# Antibody Fv substitutions against a bacterial DUF1858 domain-containing protein

The starting design was an antibody Fv that sat across a loop and neighboring helices of a bacterial DUF1858 domain-containing protein. It made contact mainly through the three heavy-chain CDRs and light-chain CDR-L1.

Target: MITKDTPVEEILQKYDVLIYFLENGVSPFSCAGAFPQSLGKLLEIKKVKDPDAFIDGLNKLIEESTR

Starting design: VH: EVQLVESGGGLVQPGGSLRLSCAASGFTSNLYITNWVRQAPGKGLEWVGEILVVRSYETTHYAESVKGRFTISRDDSKNSLYLQMNSLKTEDTAVYYCARKDMVFMTPNGDYENEFPWGQGTTVTVSS VL: DIVMTQTPLSLSVTPGQPASISCKSSQSLLDDFGIWALNWVLQKPGQSPQRLIYEVSKRDSGVPDRFSGSGSGTDFTLKISRVEAEDVGVYYCMQSFNPLTFGQGTKLEIK

The two are predicted to dock like this:
Amino acid sequence: MITKDTPVEEILQKYDVLIYFLENGVSPFSCAGAFPQSLGKLLEIKKVKDPDAFIDGLNKLIEESTR
Amino acid sequence: EVQLVESGGGLVQPGGSLRLSCAASGFTSNLYITNWVRQAPGKGLEWVGEILVVRSYETTHYAESVKGRFTISRDDSKNSLYLQMNSLKTEDTAVYYCARKDMVFMTPNGDYENEFPWGQGTTVTVSS
Amino acid sequence: DIVMTQTPLSLSVTPGQPASISCKSSQSLLDDFGIWALNWVLQKPGQSPQRLIYEVSKRDSGVPDRFSGSGSGTDFTLKISRVEAEDVGVYYCMQSFNPLTFGQGTKLEIK
């Protein structure tokens, strides 16, 4: 289960969810590569209005793709 | 140990085609960006194009000078990337390098490994 | 594309003396995450390019501490405190926003 503490690099390495990030206006890329911090920190920097909804949607997508 | 090896260079007439390969070994990430960079004789480094790979997704971008003529592709079964060069011109004469940056994550201590290896290069000569 | 302008283009240094190379970018190299996209690459004679410094001031593994990078915004500097014979080659600044772009190179020679 993905939480606000999950590293963004781990999420992108494990799951095919890049499109979800981009469709929600949350590019996970820095000039160092994938964002080298937690999902929660990424959502804060990108000023996502409802971080919990983003995470819930992400977990739903992951659950569907692993079945 | 990570390693990149380019191959496929050679002598070709203007208007001809050539396919370069960039074989990768020792890499463990399915999240990376690989650049093709060239160096004309006695000149500096010039970016040619890139491929960003995020698991099953990929995107490519090209320098304006090669757009429409060069195409980057990958073959995961061979852990290789290709640069297909068509409609070659004399100004395409260069040593071609691939350079790959895997995405890395910070350790719990805030340290991270950040490597950006380059291959040894393969020479393309376009001459009539 | 981000234009990288490097000065000087050639530098001849007595062994043991310092060297300094300037790089200016056409726009800020700081990304949204507070990470700098400025790198230095060295190409020694007869060799392929290899990265020396990333994120302005961080040395790659095995790079001697006589190499230091500094700068912010659009202005960046590579310094070698005491040049040695093995330091000869062409130094490039490179920005790592996509697409990569390079300075023209600075050829460092021993006189």

All structures and binding changes were computed by a predictive model, not measured. Numbering is sequential along each chain. Each mutant was compared with the parent sequence, the best design up to that point, and substitutions were kept only where stated.

## Heavy-chain Y to I at position 57, light-chain S to K at position 96

Heavy-chain Y57 rested on target I19, and light-chain S96 grazed target C31. Predicted target engagement was comparable to the parent sequence's. Isoleucine touched target D16, L18 and I19, and lysine hydrogen-bonded to the target C31 backbone, but the added contacts brought no evident benefit.

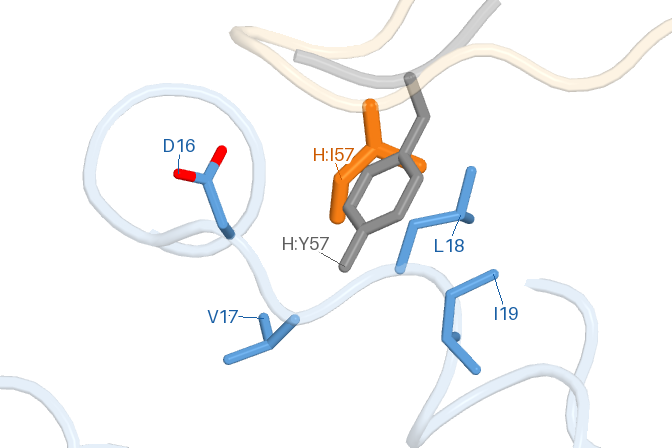
Heavy-chain Y (gray) to I (orange) at position 57, with target D16, L18 and I19 in blue. Only one of the repeated predictions is pictured each time, with dashes for its possible hydrogen bonds; only those that persist from model to model count as bonds in the text.

## Heavy-chain N to Y at position 30, light-chain D to I at position 31

Heavy-chain N30 and light-chain D31 hydrogen-bonded to the target backbone at Q13 and C31, respectively. The mutant was predicted to underperform the parent sequence. Both bonds disappeared, as did the salt bridge between heavy-chain R55 and target D16. Either substitution could have been responsible.

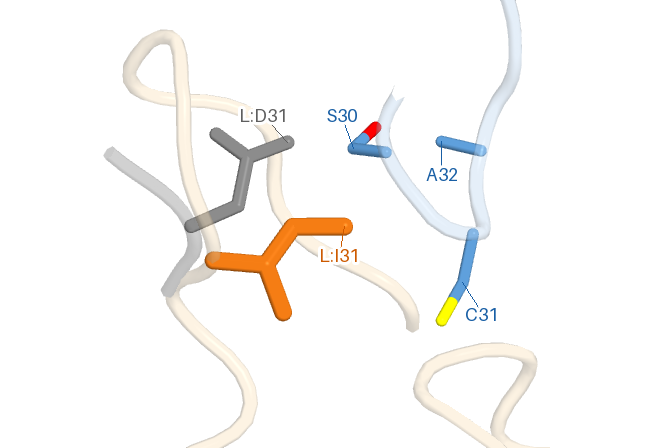
Light-chain D to I at position 31, beside target S30, C31 and A32.

## Heavy-chain V to Y at position 54

This CDR-H2 valine lay against target L18 and F29. With tyrosine, modelled recognition of the target was poorer than in the parent sequence. Tyrosine hydrogen-bonded to the target backbone at L12, Y15 and V17, but neighboring heavy-chain R55 lost contacts, suggesting that the bulky ring disturbed the fit.

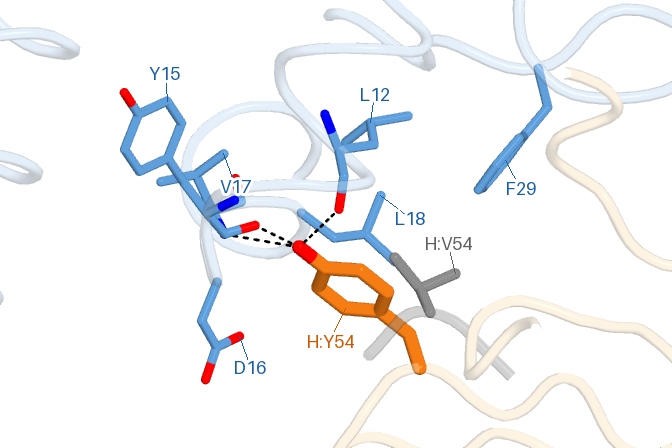
Heavy-chain V to Y at position 54, among target L12, Y15, V17, L18 and F29.

## Light-chain A to G at position 37

This CDR-L1 alanine touched target C31. The substitution had little effect on computed engagement. Glycine only skimmed that cysteine, and heavy-chain F105 lost its backbone hydrogen bond to target E9, yet the methyl group appeared dispensable.

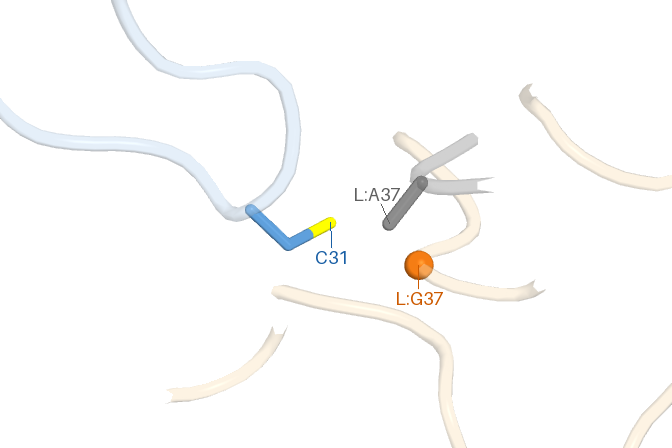
Light-chain A to G at position 37, next to target C31.

## Heavy-chain L to M at position 31, light-chain A to G at position 37

Heavy-chain L31, in CDR-H1, contacted target L12 and Q13, while light-chain A37 met target C31. This binder was predicted to outbind the parent sequence, and both substitutions were kept. Methionine lay against target L12 and A34, and glycine made little contact. Since glycine alone had changed little, the flexible methionine probably supplied the gain by reaching the target loop.

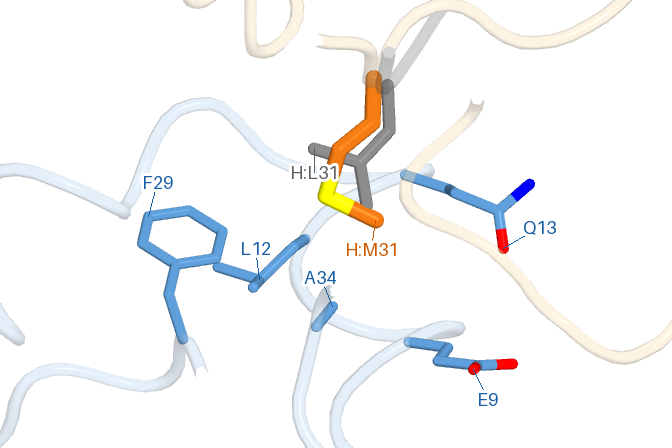
Heavy-chain L to M at position 31, with target L12, Q13, F29 and A34.

## Heavy-chain R to V at position 55 and S to N at position 56

In CDR-H2, R55 hydrogen-bonded to the target Q13 and K14 backbones and formed a salt bridge with target D16, which heavy-chain S56 held through both backbone and side chain. Predicted recognition was poorer in this mutant. Valine merely touched target Q13, and asparagine retained the side-chain bond but not the backbone one. The thinner polar network was the likely cause.

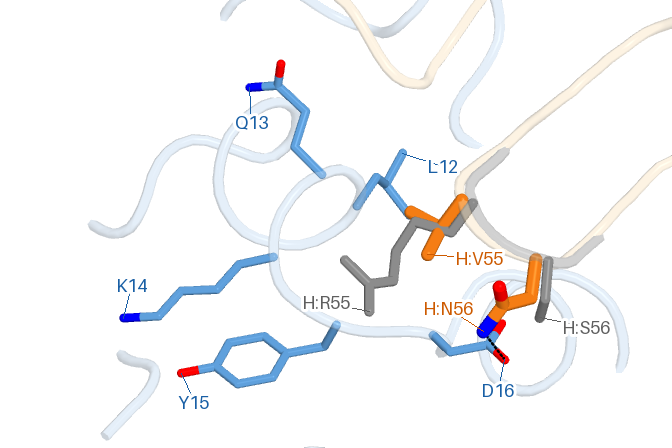
Heavy-chain R to V at position 55 and S to N at position 56, along target L12 through D16.

## Light-chain I to F at position 35 and S to Q at position 96

Light-chain I35 leaned on target C31, whose backbone was now hydrogen-bonded to light-chain S96. Computed engagement improved, and this mutant became the parent sequence. Phenylalanine spread across target S30, A32 and P36, while glutamine preserved the hydrogen bond. Broader coverage of the loop may have helped, although neither substitution was tested alone.

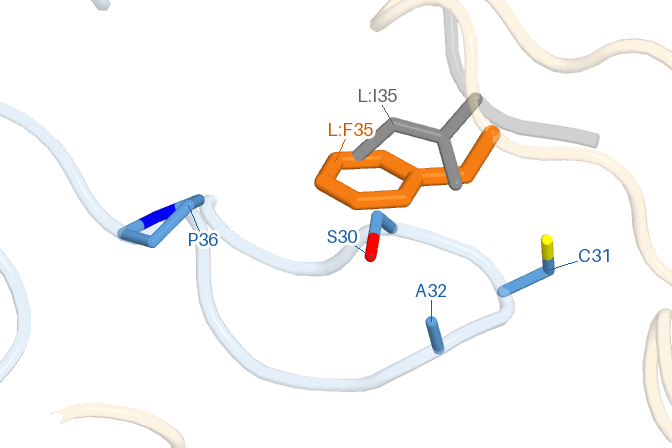
Light-chain I to F at position 35, near target S30, C31, A32 and P36.

## Heavy-chain F to L at position 105

This CDR-H3 phenylalanine lay over target A32, G33 and P36, with its backbone hydrogen-bonded to target E9. The leucine mutant was predicted to outbind the parent sequence and replaced it. Those contacts all persisted, and heavy-chain M106 gained contact with target P36. The smaller hydrophobic side chain perhaps let CDR-H3 settle more snugly.

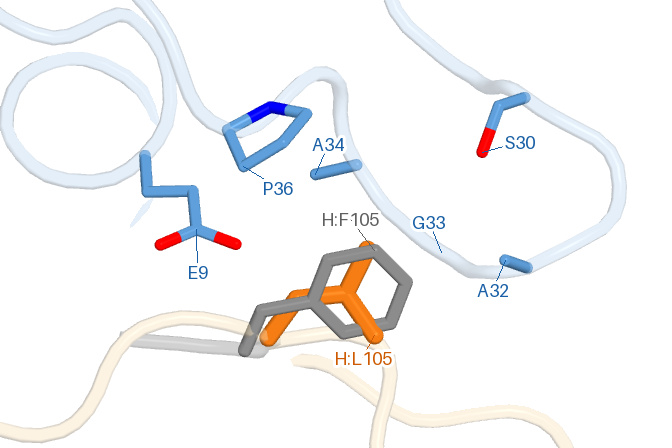
Heavy-chain F to L at position 105, with target E9, A32, G33 and P36.

## Heavy-chain K to I at position 101 and L to T at position 105

Heavy-chain K101 hydrogen-bonded to the target A32 backbone, and heavy-chain L105 covered target A32, G33 and P36. Modelled recognition fell below that of the parent sequence. Isoleucine could not replace lysine's bond, and threonine traded the nonpolar contacts for a side-chain hydrogen bond to target E9. That addition apparently failed to offset the losses.

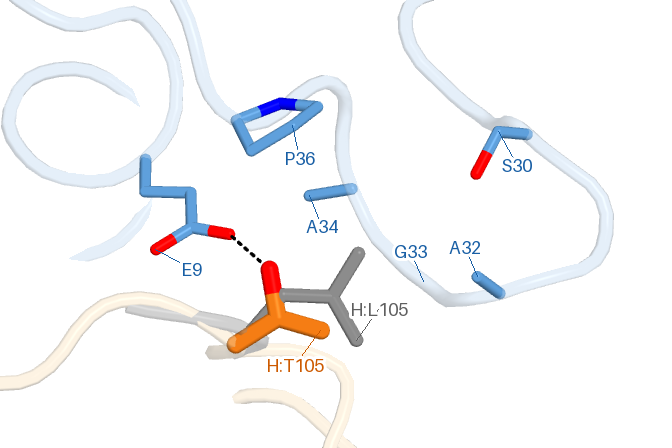
Heavy-chain L to T at position 105, with target E9, A32, G33 and P36.

## Heavy-chain M to L at position 103 and M to R at position 106

Heavy-chain M103 touched target F29 and G33, and heavy-chain M106 touched target E9 and P36. Their backbones hydrogen-bonded to target A34 and E9, respectively. Predicted engagement stayed about level. These interactions survived, plausibly because leucine and arginine's long stem offer similar nonpolar surfaces without altering the backbone bonds.

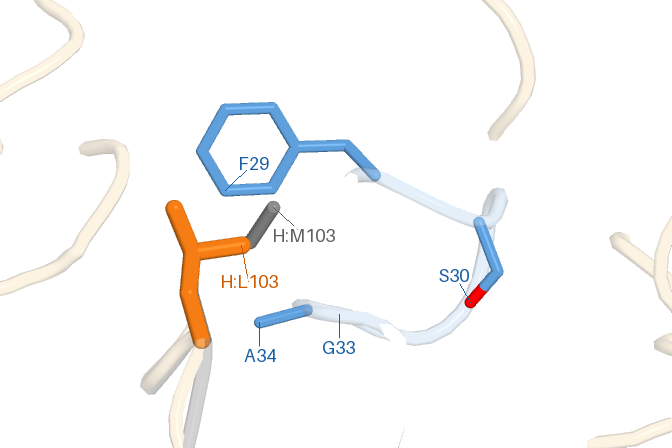
Heavy-chain M to L at position 103, beside target F29, G33 and A34.

## Light-chain D to I at position 31

This CDR-L1 aspartate sat against target S30 and C31 and hydrogen-bonded to the latter's backbone. With isoleucine, the binder was predicted to underperform the parent sequence. Isoleucine still touched the cysteine, but its hydrocarbon side chain cannot hydrogen-bond, which probably explained the decline.

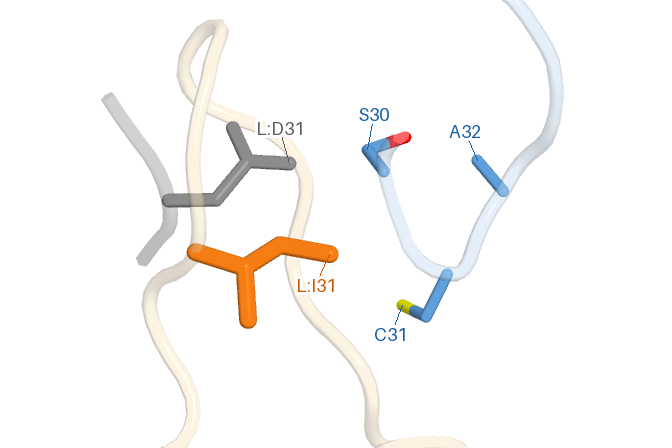
Light-chain D to I at position 31, near target S30, C31 and A32.

## Light-chain F to Y at position 35

The phenylalanine covered target S30, A32 and P36. In the tyrosine mutant, computed recognition roughly equalled that of the parent sequence. The ring met the same residues, so the added hydroxyl seemed to matter little.

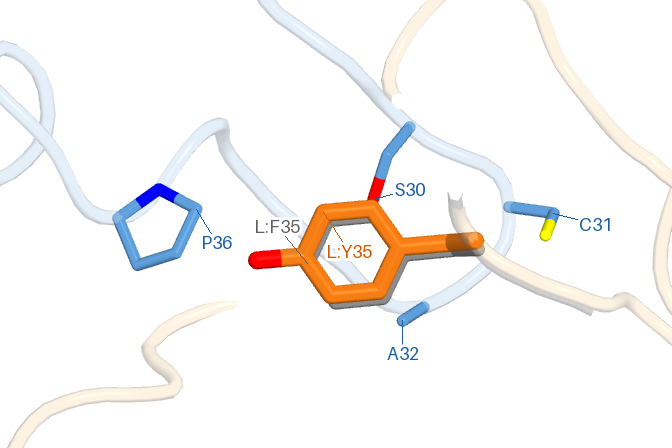
Light-chain F to Y at position 35, with target S30, A32 and P36.

## Heavy-chain S to N at position 56, light-chain D to I at position 31

Heavy-chain S56 hydrogen-bonded to target D16, and light-chain D31 to the target C31 backbone. Together the substitutions reduced predicted engagement. Asparagine maintained serine's bonds, whereas isoleucine lost aspartate's. Given its effect alone, isoleucine was the likelier cause.

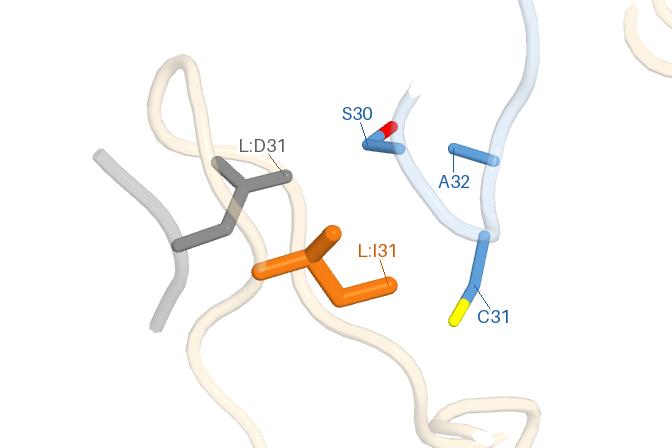
Light-chain D to I at position 31, alongside target S30, C31 and A32.

## Heavy-chain V to K at position 54

The valine rested against target L18. The lysine mutant was predicted to underperform the parent sequence by a wide margin. Its placement on the target was too uncertain for contacts to explain this, though burying a long, charged side chain in a hydrophobic patch could be costly.

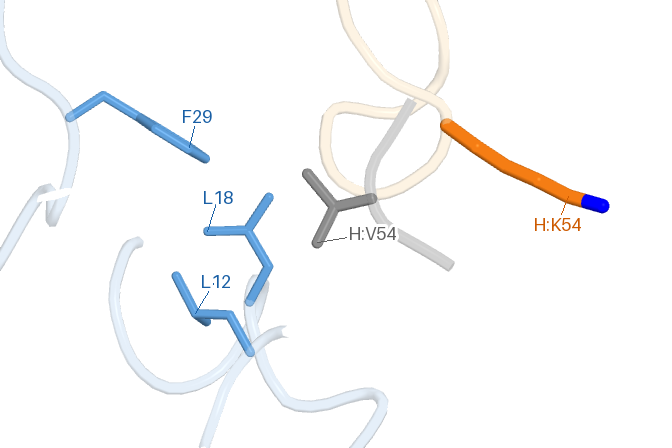
Heavy-chain V to K at position 54, with target L12, L18 and F29.

## Light-chain D to V at position 32

This CDR-L1 aspartate formed a salt bridge with target K46. Modelled recognition in the mutant was about equal to the parent sequence's. Valine leaned on target I45 instead, suggesting that the bridge contributed little or that the nonpolar contact compensated.

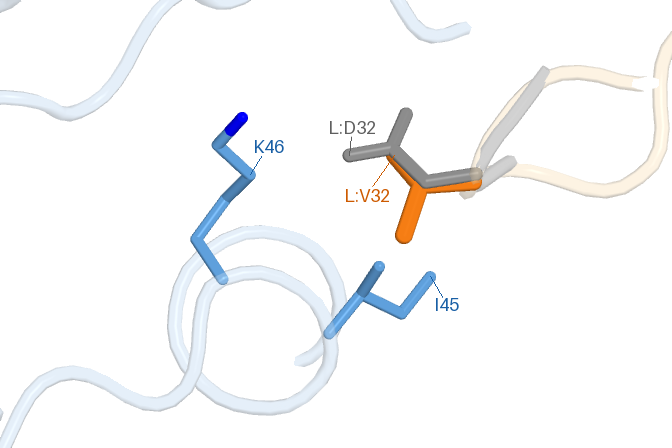
Light-chain D to V at position 32, beside target I45 and K46.

## Heavy-chain V to Y at position 54, light-chain G to K at position 37

Heavy-chain V54 contacted target L18, and light-chain G37 scarcely reached target C31. Computed engagement dropped sharply. Tyrosine again hydrogen-bonded to the target backbone and lysine touched the cysteine, but heavy-chain N30 lost its bond to target Q13 and heavy-chain M31 left target A34. Crowding at both substituted sites may have contributed.

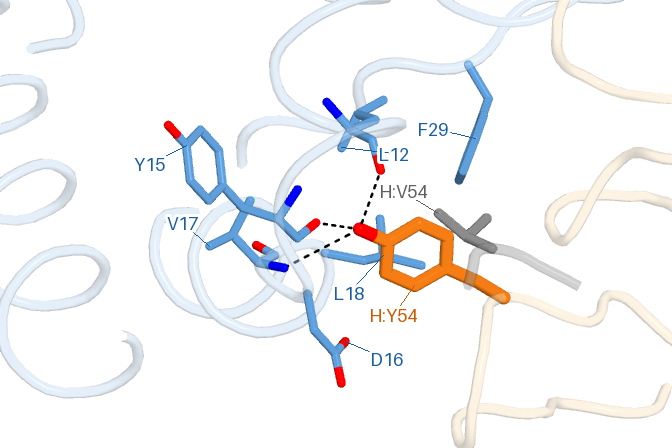
Heavy-chain V to Y at position 54, among target L12, Y15, V17 and L18.

## Final design and what the predictions favored

The best design carried heavy-chain M31 and L105 with light-chain F35, G37 and Q96. Its interface was modelled with confidence, and its predicted binding was far better than the starting design's.

Final design: VH: EVQLVESGGGLVQPGGSLRLSCAASGFTSNMYITNWVRQAPGKGLEWVGEILVVRSYETTHYAESVKGRFTISRDDSKNSLYLQMNSLKTEDTAVYYCARKDMVLMTPNGDYENEFPWGQGTTVTVSS VL: DIVMTQTPLSLSVTPGQPASISCKSSQSLLDDFGFWGLNWVLQKPGQSPQRLIYEVSKRDSGVPDRFSGSGSGTDFTLKISRVEAEDVGVYYCMQQFNPLTFGQGTKLEIK

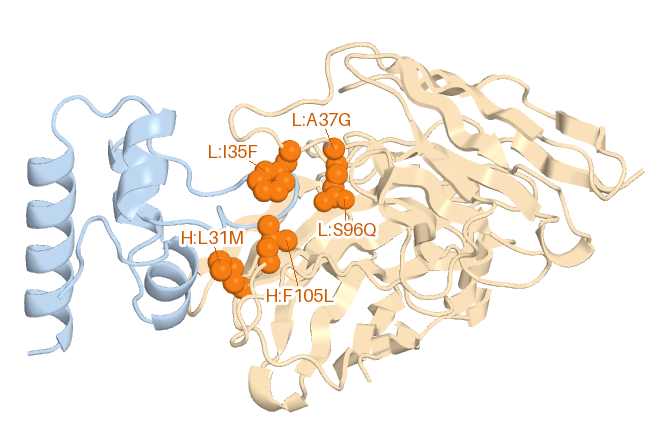
The final complex, with the target pale blue, the binder pale orange and side chains that differ from the start as orange spheres.

Around the target loop from F29 to P36, the predictions favored hydrophobic side chains: methionine at heavy-chain 31, leucine at heavy-chain 105, and an aromatic ring at light-chain 35 alongside glutamine at light-chain 96. Light-chain F33 also made broad contact but was never varied.

They also favored polar anchors, most clearly light-chain D31 on the target C31 backbone. Evidence for heavy-chain N30, R55, S56 and K101 came only from paired substitutions. Light-chain 32 and heavy-chain 57, 103 and 106 tolerated the replacements tried.

The predictions argued for keeping heavy-chain 54 small and nonpolar, avoiding both tyrosine and lysine, and against isoleucine at light-chain 31. Less certainly, they favored a small residue at light-chain 37. Extra hydrogen bonds did not improve predicted binding when they came at the expense of existing nonpolar contacts.